Researcher: The binder covers an exposed strand of the target, together with the helices and loops on either side of it. The target is a DUF2325 domain-containing protein from Bacillaceae, possibly just one domain of it, and the binder is a 66-residue minibinder.

Target sequence: MSSRKTMAIIGGTQERTMRKIAGRVGYELIFDDANSHRAKETKYKSIVENADVIVVMTGACSHKAMWLIKSLAKEVKKPIVFNKNGFGVSGAIQLGVNAIETSKLTNV

Starting binder: MLEVRKIGEEGEYNVYRVEADGEVVPVYSLKSQPGAILIFPKADLVDYAEEIAEKIEELLEEEEEQ

This is the structural model for those sequences.
Amino acid sequence: MSSRKTMAIIGGTQERTMRKIAGRVGYELIFDDANSHRAKETKYKSIVENADVIVVMTGACSHKAMWLIKSLAKEVKKPIVFNKNGFGVSGAIQLGVNAIETSKLTNV
Amino acid sequence: MLEVRKIGEEGEYNVYRVEADGEVVPVYSLKSQPGAILIFPKADLVDYAEEIAEKIEELLEEEEEQ
């Protein structure tokens, strides 16, 4: 039942594995491969609005998708992670968890 | 102008104060992958993400030289 937080993973190809690992740590997953020349603002707006944290796999993300995600996350001030090195699925999920935790602690 | 200054550490992350365009936000940089893994708990300055990564790497190189 759905008091769970939701993590968006943007980029990559291993959605089934990502969903499984996110589930183990209590997160629902939203996934988009960010590999479309048809990057639509409405799709990314929905993703950003419905996610509690956004993890961007920068090496797997089109320039258009990256630009849209940054713009939308900034507008709603959503926690966001940039992962350039692609530490595998388990690492990406942990980064999202860590980002949620840092958003609770920061008061700059 | 973009200013980046280390302000502390949290576990596996170095924490930086980032200031630009009248905004101030924290950025967390994974110690084992500096510049390559960045957490923005507040997304206000994400347009500077690449420049922030470069500045963090510069700051770490300066530390290694001394």

How do they fit together?

Modeller: Every structure and outcome here comes from computation, not from measurement. The binder's fourth strand pairs with the target through backbone hydrogen bonds to target Ile80, Phe82 and Lys84. On one side, binder side chains meet the target helix carrying Leu95, Ala99 and Thr102. On the other, an acidic binder loop faces target Lys70, Lys74 and Lys77.

Researcher: Taking the starting binder as the working design, what does the substitution Pro41Phe do?

Modeller: Pro41 sits just past the fourth strand, against target Thr102 and Ser103. Predicted binding is reduced. The phenylalanine keeps those neighbours and adds target Pro79, but binder Val24 and Pro26 lose their hold on the target's tail. The larger ring may nudge that tail away.

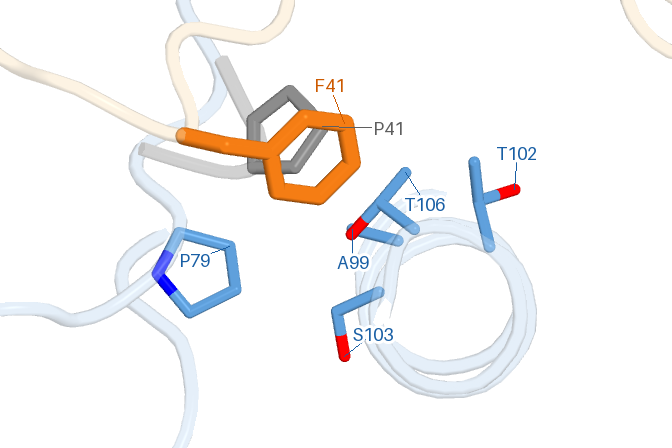
Pro41Phe near target Pro79, Thr102 and Ser103, with the old side chain in gray, the new one in orange and target residues in blue. Only one of the repeated predictions is pictured each time, with dashes for its possible hydrogen bonds; the text goes by what most predictions agree on, which may be fewer bonds.

Researcher: What about Tyr28Asn?

Modeller: Tyr28, on the third strand, lies against target Thr102 and Thr106. The variant is strongly disfavored by the calculation, which can no longer place the binder reliably. Asparagine is probably too short and polar to replace the broad face that the ring offers the threonines.

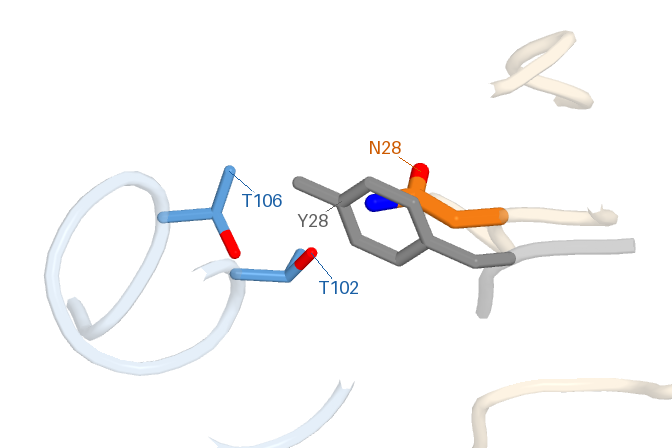
Tyr28Asn beside target Thr102 and Thr106.

Researcher: And Glu10Lys + Ala36Glu + Ile39Phe?

Modeller: Glu10, on the first strand, grazes target Leu105. Ala36, just before the fourth strand, forms a backbone hydrogen bond with target Lys84, and Ile39, within that strand, nestles among target Val81, Asn98 and Ala99. This variant is far less likely to bind, by the model. No dependable arrangement emerges. Crowding at position 39 is plausible, but the three effects cannot be separated.

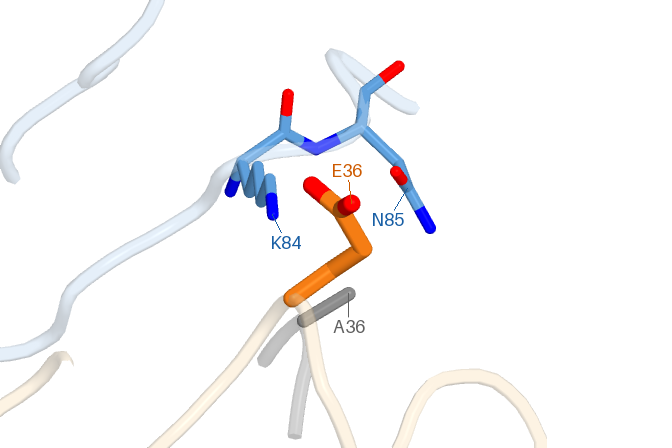
Ala36Glu near target Lys84 and Asn85, with the variant laid onto the working design's pose.

Researcher: How does Pro26Phe + Ile37Phe + Asp44Tyr fare?

Modeller: Pro26, on the third strand, touches target Thr106 and Val108. Ile37, on the fourth, meets target Asn83, Phe87 and Leu95, while Asp44 in the acidic loop forms a salt bridge with target Lys77. The set is predicted to destabilize the complex greatly. The binder's placement becomes uncertain, so I can only infer that the added bulk, the lost charge or both are responsible.

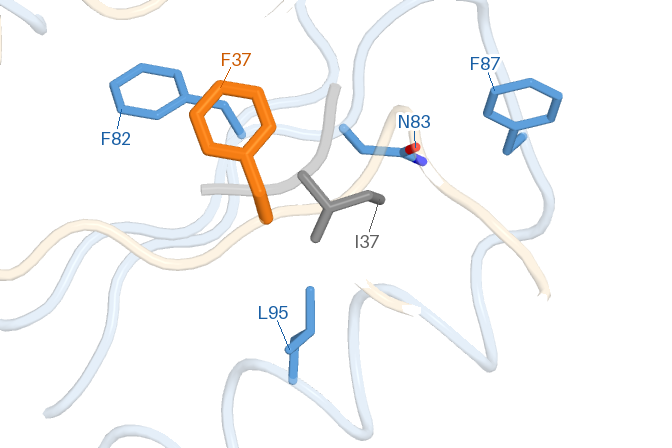
Ile37Phe among target Phe82, Asn83, Phe87 and Leu95.

Researcher: What happens with Gln33Trp + Ala36Gln + Asp47Tyr?

Modeller: All are loop positions. Gln33 brushes target Asn85 and Phe87, Ala36 has its backbone bond to target Lys84, and Asp47 pairs with the charge of target Lys74. The modelled interface deteriorates sharply. Trp33 only skims target Asn85, Gln36 keeps the backbone bond, and binder Val24 leaves target Val108. Tyr47 lies against target Trp67, Lys70, Ser71 and Lys74, hydrogen bonding to the serine. These contacts may not repay the lost salt bridge, though the other substitutions could also matter.

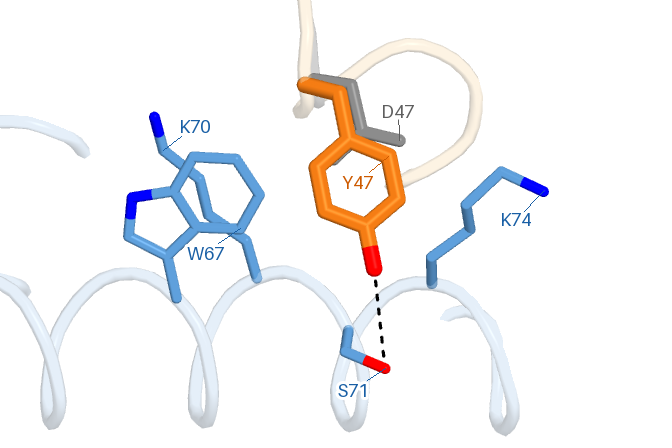
Asp47Tyr with target Trp67, Lys70, Ser71 and Lys74.

Researcher: And Ala43Phe alone?

Modeller: Ala43, in the acidic loop, rests against target Ala73. Predicted binding is greatly reduced. The ring additionally reaches target Ile54 and the stretch from Lys77 to Ile80, and binder Gln33 settles against target Asn85, but binder Val24 and Pro26 lose target Val108. Fitting a ring here probably shifts the binder, so more contact need not mean a better fit.

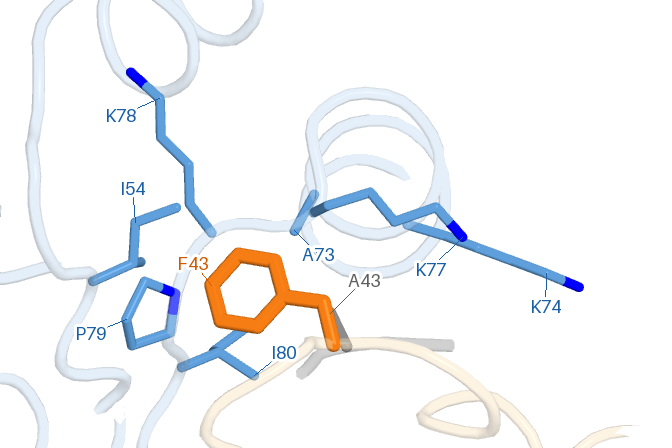
Ala43Phe near target Ile54, Ala73, Lys77 and Ile80.

Researcher: What does Ile37Val do?

Modeller: It removes a methyl group from the side chain facing target Asn83, Phe87 and Leu95. The variant is favored by the calculation and becomes the working design. Valine keeps the same neighbours, while binder Val24 loses target Val108. The contacts don't explain the gain, although a smaller branched side chain may sit more comfortably here.

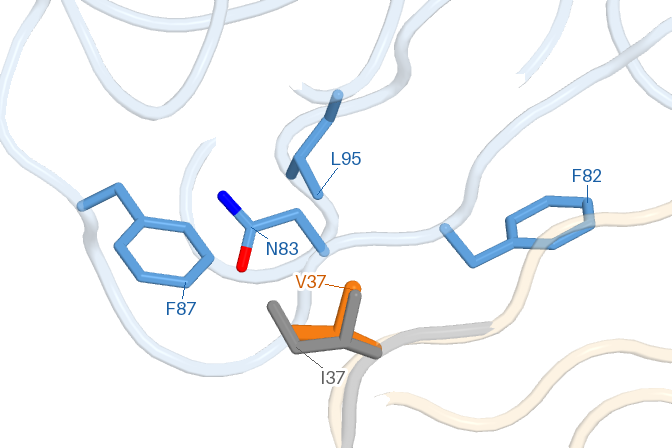
Ile37Val among target Phe82, Asn83, Phe87 and Leu95.

Researcher: With Val37 in place, what about Leu38Ile?

Modeller: Leu38, in the fourth strand, hydrogen bonds to target Phe82, backbone to backbone. The substitution is predicted to destabilize the complex. That bond survives, and binder Gln33 gains contact with target Phe87, so the contacts offer no clear cause. Branching next to the backbone might fit less well.

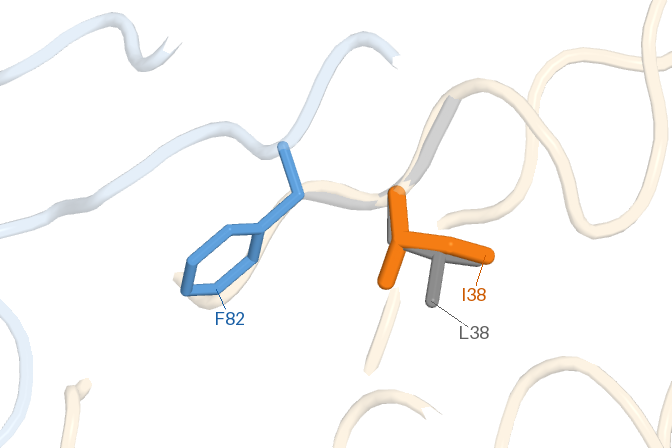
Leu38Ile beside target Phe82.

Researcher: How about Glu10Asp + Tyr28Arg + Phe40Glu?

Modeller: Glu10 lightly contacts target Leu105, and Tyr28 covers target Thr102. Phe40, on the fourth strand, bonds to the backbone of target Ile80 and lays its ring against that residue and target Phe82. The calculation strongly disfavors this variant and finds no trustworthy placement. Replacing two aromatic rings with charged groups probably removes important nonpolar packing, though no substitution is isolated.

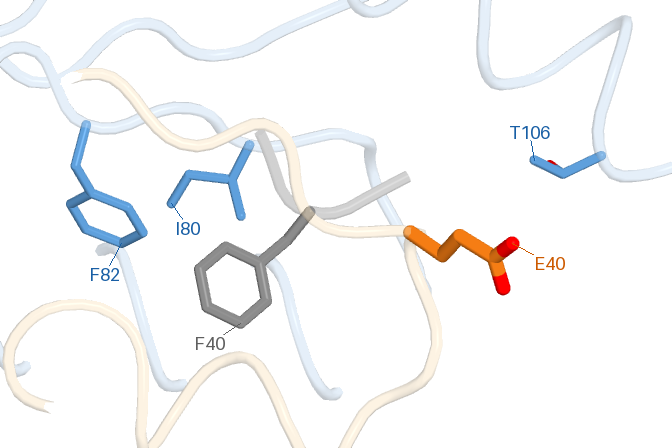
Phe40Glu with target Ile80, Phe82 and Thr106.

Researcher: And Gln33Lys + Phe40Tyr + Asp44Asn?

Modeller: Gln33 now hydrogen bonds to target Asn85, Phe40 covers target Ile80 and Phe82, and Asp44 pairs with target Lys77. Predicted binding is much reduced. Lys33 leans on target Phe87 instead, Tyr40 preserves the phenylalanine's contacts, and Asn44 hardly reaches target Lys74 and Lys77. Binder Ile39 also loses target Asn98. The missing salt bridge is a likely contributor, but the lost hydrogen bond or added hydroxyl could share the cost.

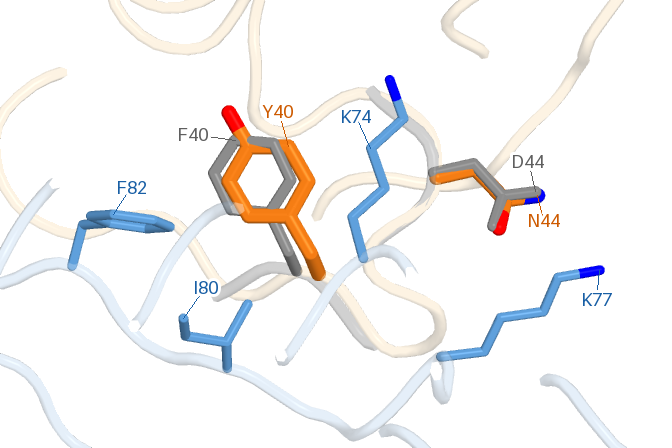
Phe40Tyr + Asp44Asn near target Lys74, Lys77, Ile80 and Phe82.

Researcher: What comes of Gly8Ala + Glu10Tyr + Asp47Glu?

Modeller: Gly8, on the first strand, has no consistent target contact. Glu10 grazes target Leu105, and Asp47 pairs with target Lys74. The modelled interface improves, and all three substitutions enter the working design. Ala8 stays off the interface, Tyr10 lies against target Glu101 and Leu105 with a hydrogen bond to the glutamate, and Glu47 keeps the salt bridge while resting along the lysine. Binder Ala43 gains a backbone bond to target Lys78, although binder Pro26 loses target Thr106 and binder Pro41 loses target Ser103. The tyrosine may help by extending the interface, but it cannot be credited alone.

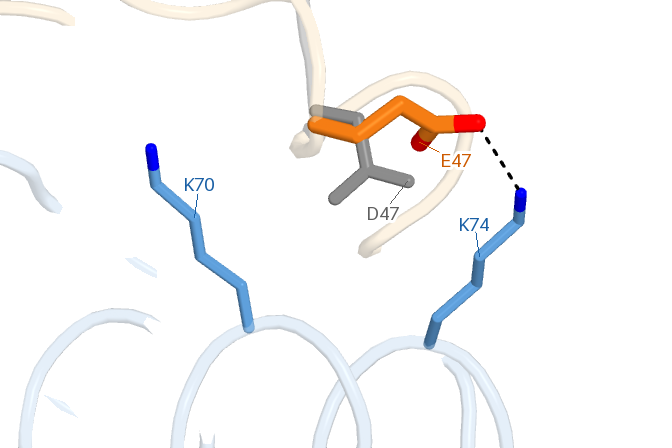
Asp47Glu beside target Lys70 and Lys74.

Researcher: What about Ala36Ile + Ile39Phe + Lys42Asn?

Modeller: Ala36 bonds to target Lys84, Ile39 sits among target Val81, Asn98 and Ala99, and loop residue Lys42 skims target Lys77 and Lys78. The variant is less likely to bind, by the model. Ile36 keeps its bond and adds packing with target Lys84 and Asn85, Phe39 meets target Pro79, Val81, Ala99 and Thr102, and Asn42 touches target Lys77. Despite some gains elsewhere, binder Tyr13 loses its hydrogen bond and packing with target Asn98, and binder Leu30 leaves target Phe87. The extra bulk may lift those residues away.

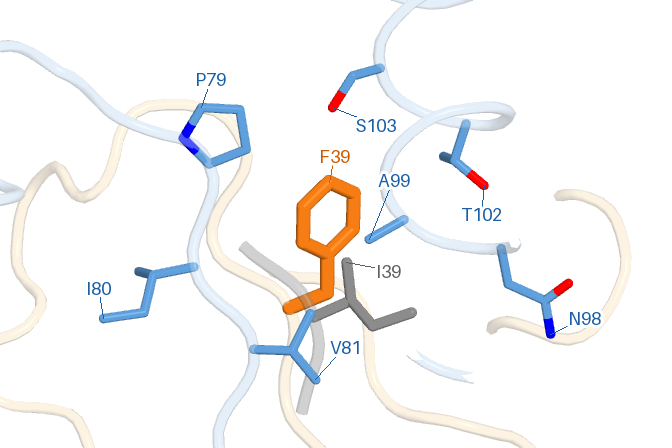
Ile39Phe among target Pro79, Val81, Asn98, Ala99 and Thr102.

Researcher: And Glu47Asp + Ala49Glu + Leu60Gln?

Modeller: Glu47 pairs with target Lys74. In the binder's helix, Ala49 touches target Phe82, while Leu60 makes no lasting target contact. The set is predicted to stabilize the complex and is carried into the working design. The restored Asp47 keeps the salt bridge, Gln60 remains off the interface, and binder Pro41 regains target Ser103. Glu49 still touches target Phe82 and adds packing and a salt bridge with target Lys70. Matching another lysine is a plausible explanation, though no variant tests it alone.

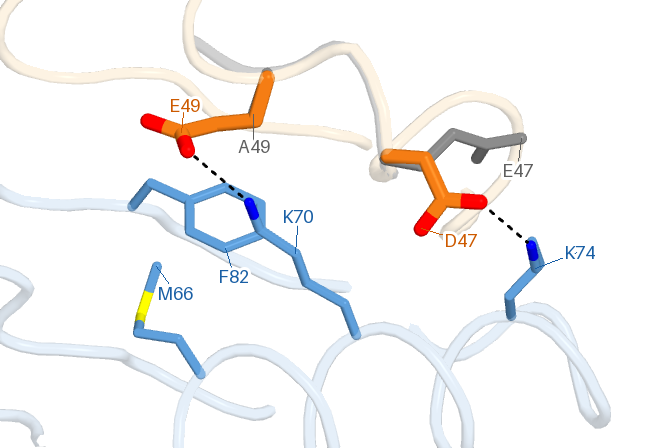
Ala49Glu + Glu47Asp near target Met66, Lys70, Lys74 and Phe82.

Researcher: How does Ala36Pro + Asp47Glu + Glu49Asn compare?

Modeller: Ala36 bonds to target Lys84 and touches target Asn85, while Asp47 and Glu49 pair with target Lys74 and Lys70, respectively. The modelled interface deteriorates severely. Proline, which has no amide hydrogen to donate, loses the backbone bond. Asn49 retains target Phe82 but loses the salt bridge, whereas Glu47 keeps its own. Binder Ala43 also loses its bond to target Lys78, and binder Asp44 sits less closely against target Lys77. Frayed strand pairing and the missing charge probably both contribute.

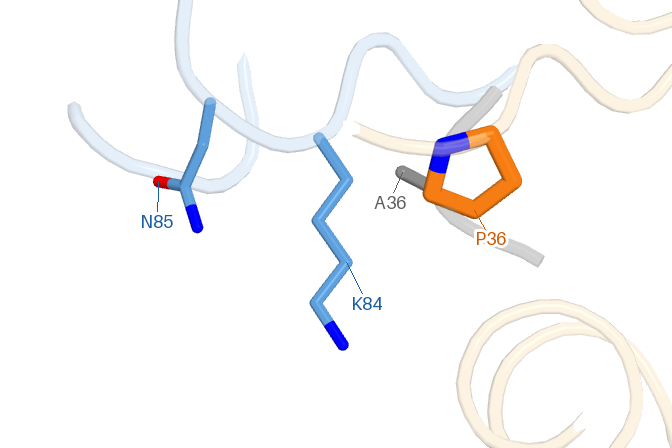
Ala36Pro beside target Lys84 and Asn85.

Researcher: What happens with Val25Phe + Pro26Arg + Leu38Ala?

Modeller: On the third strand, Val25 brushes target Val108 and Pro26 rests against it. Leu38 has its backbone bond to target Phe82. The variant is heavily disfavored by the calculation. Phe25 finds no regular partner, Arg26 touches target Val108 and hydrogen bonds to its backbone, and Ala38 keeps the strand pairing. Binder Ala43 loses contact with target Lys77, which hardly explains so large an effect. The binder's own sheet may be less well supported.

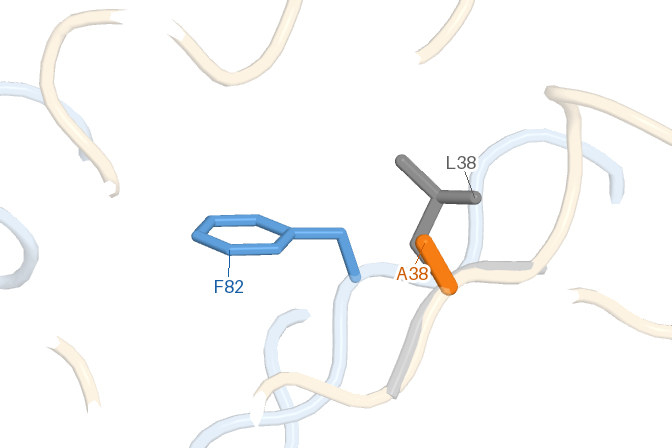
Leu38Ala beside target Phe82.

Researcher: And Ile39Ala?

Modeller: Ile39 fills the space between target Val81, Asn98 and Ala99. Predicted binding is greatly reduced. Alanine only just reaches target Ile80 and Val81. Binder Tyr10 gains target Thr102, but the hydrogen bonds from binder Tyr13 to target Asn98 and from binder Ala43 to target Lys78 disappear. The short side chain probably leaves a central gap that loosens the surrounding interface.

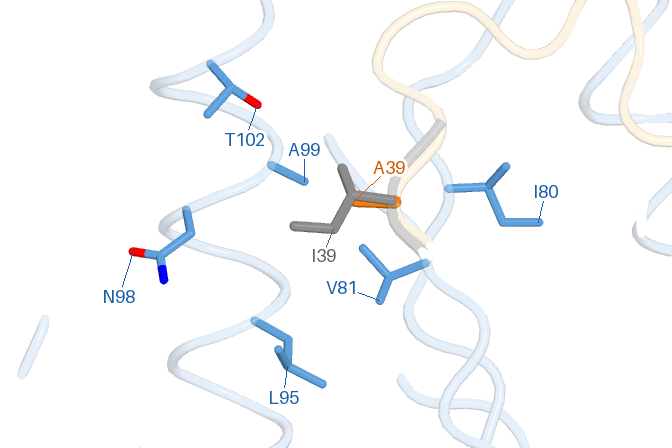
Ile39Ala among target Ile80, Val81, Asn98 and Ala99.

Researcher: Which design comes out best overall?

Modeller: The one carrying Gly8Ala + Glu10Tyr + Ile37Val + Ala49Glu + Leu60Gln, with position 47 back at aspartate. Its predicted binding is greatly improved over the start, and its interface is modelled with confidence.

Final binder: MLEVRKIAEYGEYNVYRVEADGEVVPVYSLKSQPGAVLIFPKADLVDYEEEIAEKIEELQEEEEEQ

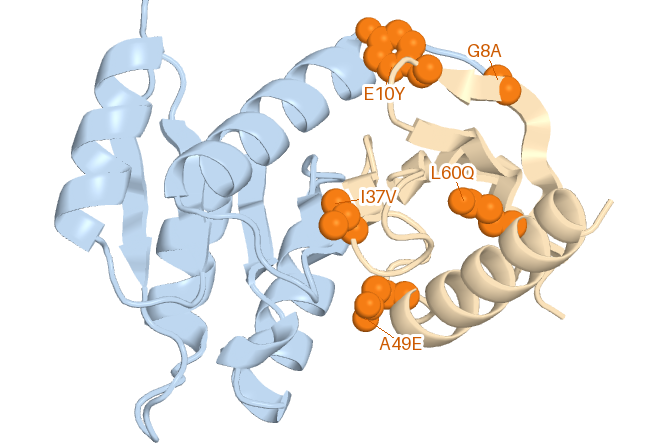
The whole final complex, with the target in pale blue, the binder in pale orange and side chains that differ from the start as orange spheres.

Researcher: So what does this target want from a binder?

Modeller: The predictions favor backbone pairing from binder positions 36, 38 and 40 to target Lys84, Phe82 and Ile80, supported by closely sized hydrophobic side chains. That means valine over isoleucine at 37, leucine over isoleucine at 38, and isoleucine at 39. They also favor keeping binder Tyr28 against target Thr102, and compact residues at 41 and 43.

With less certainty, because the substitutions come in groups, they favor phenylalanine at binder position 40, tyrosine at 10, and acidic side chains at 44, 47 and 49 facing target Lys77, Lys74 and Lys70. Either aspartate or glutamate makes the salt bridge at 47.

The predictions argue against phenylalanine at 41 or 43, asparagine at 28 and alanine at 39. More tentatively, they argue against rings at 37 or 39, proline at 36, and neutral replacements for the acids that face the target's lysines.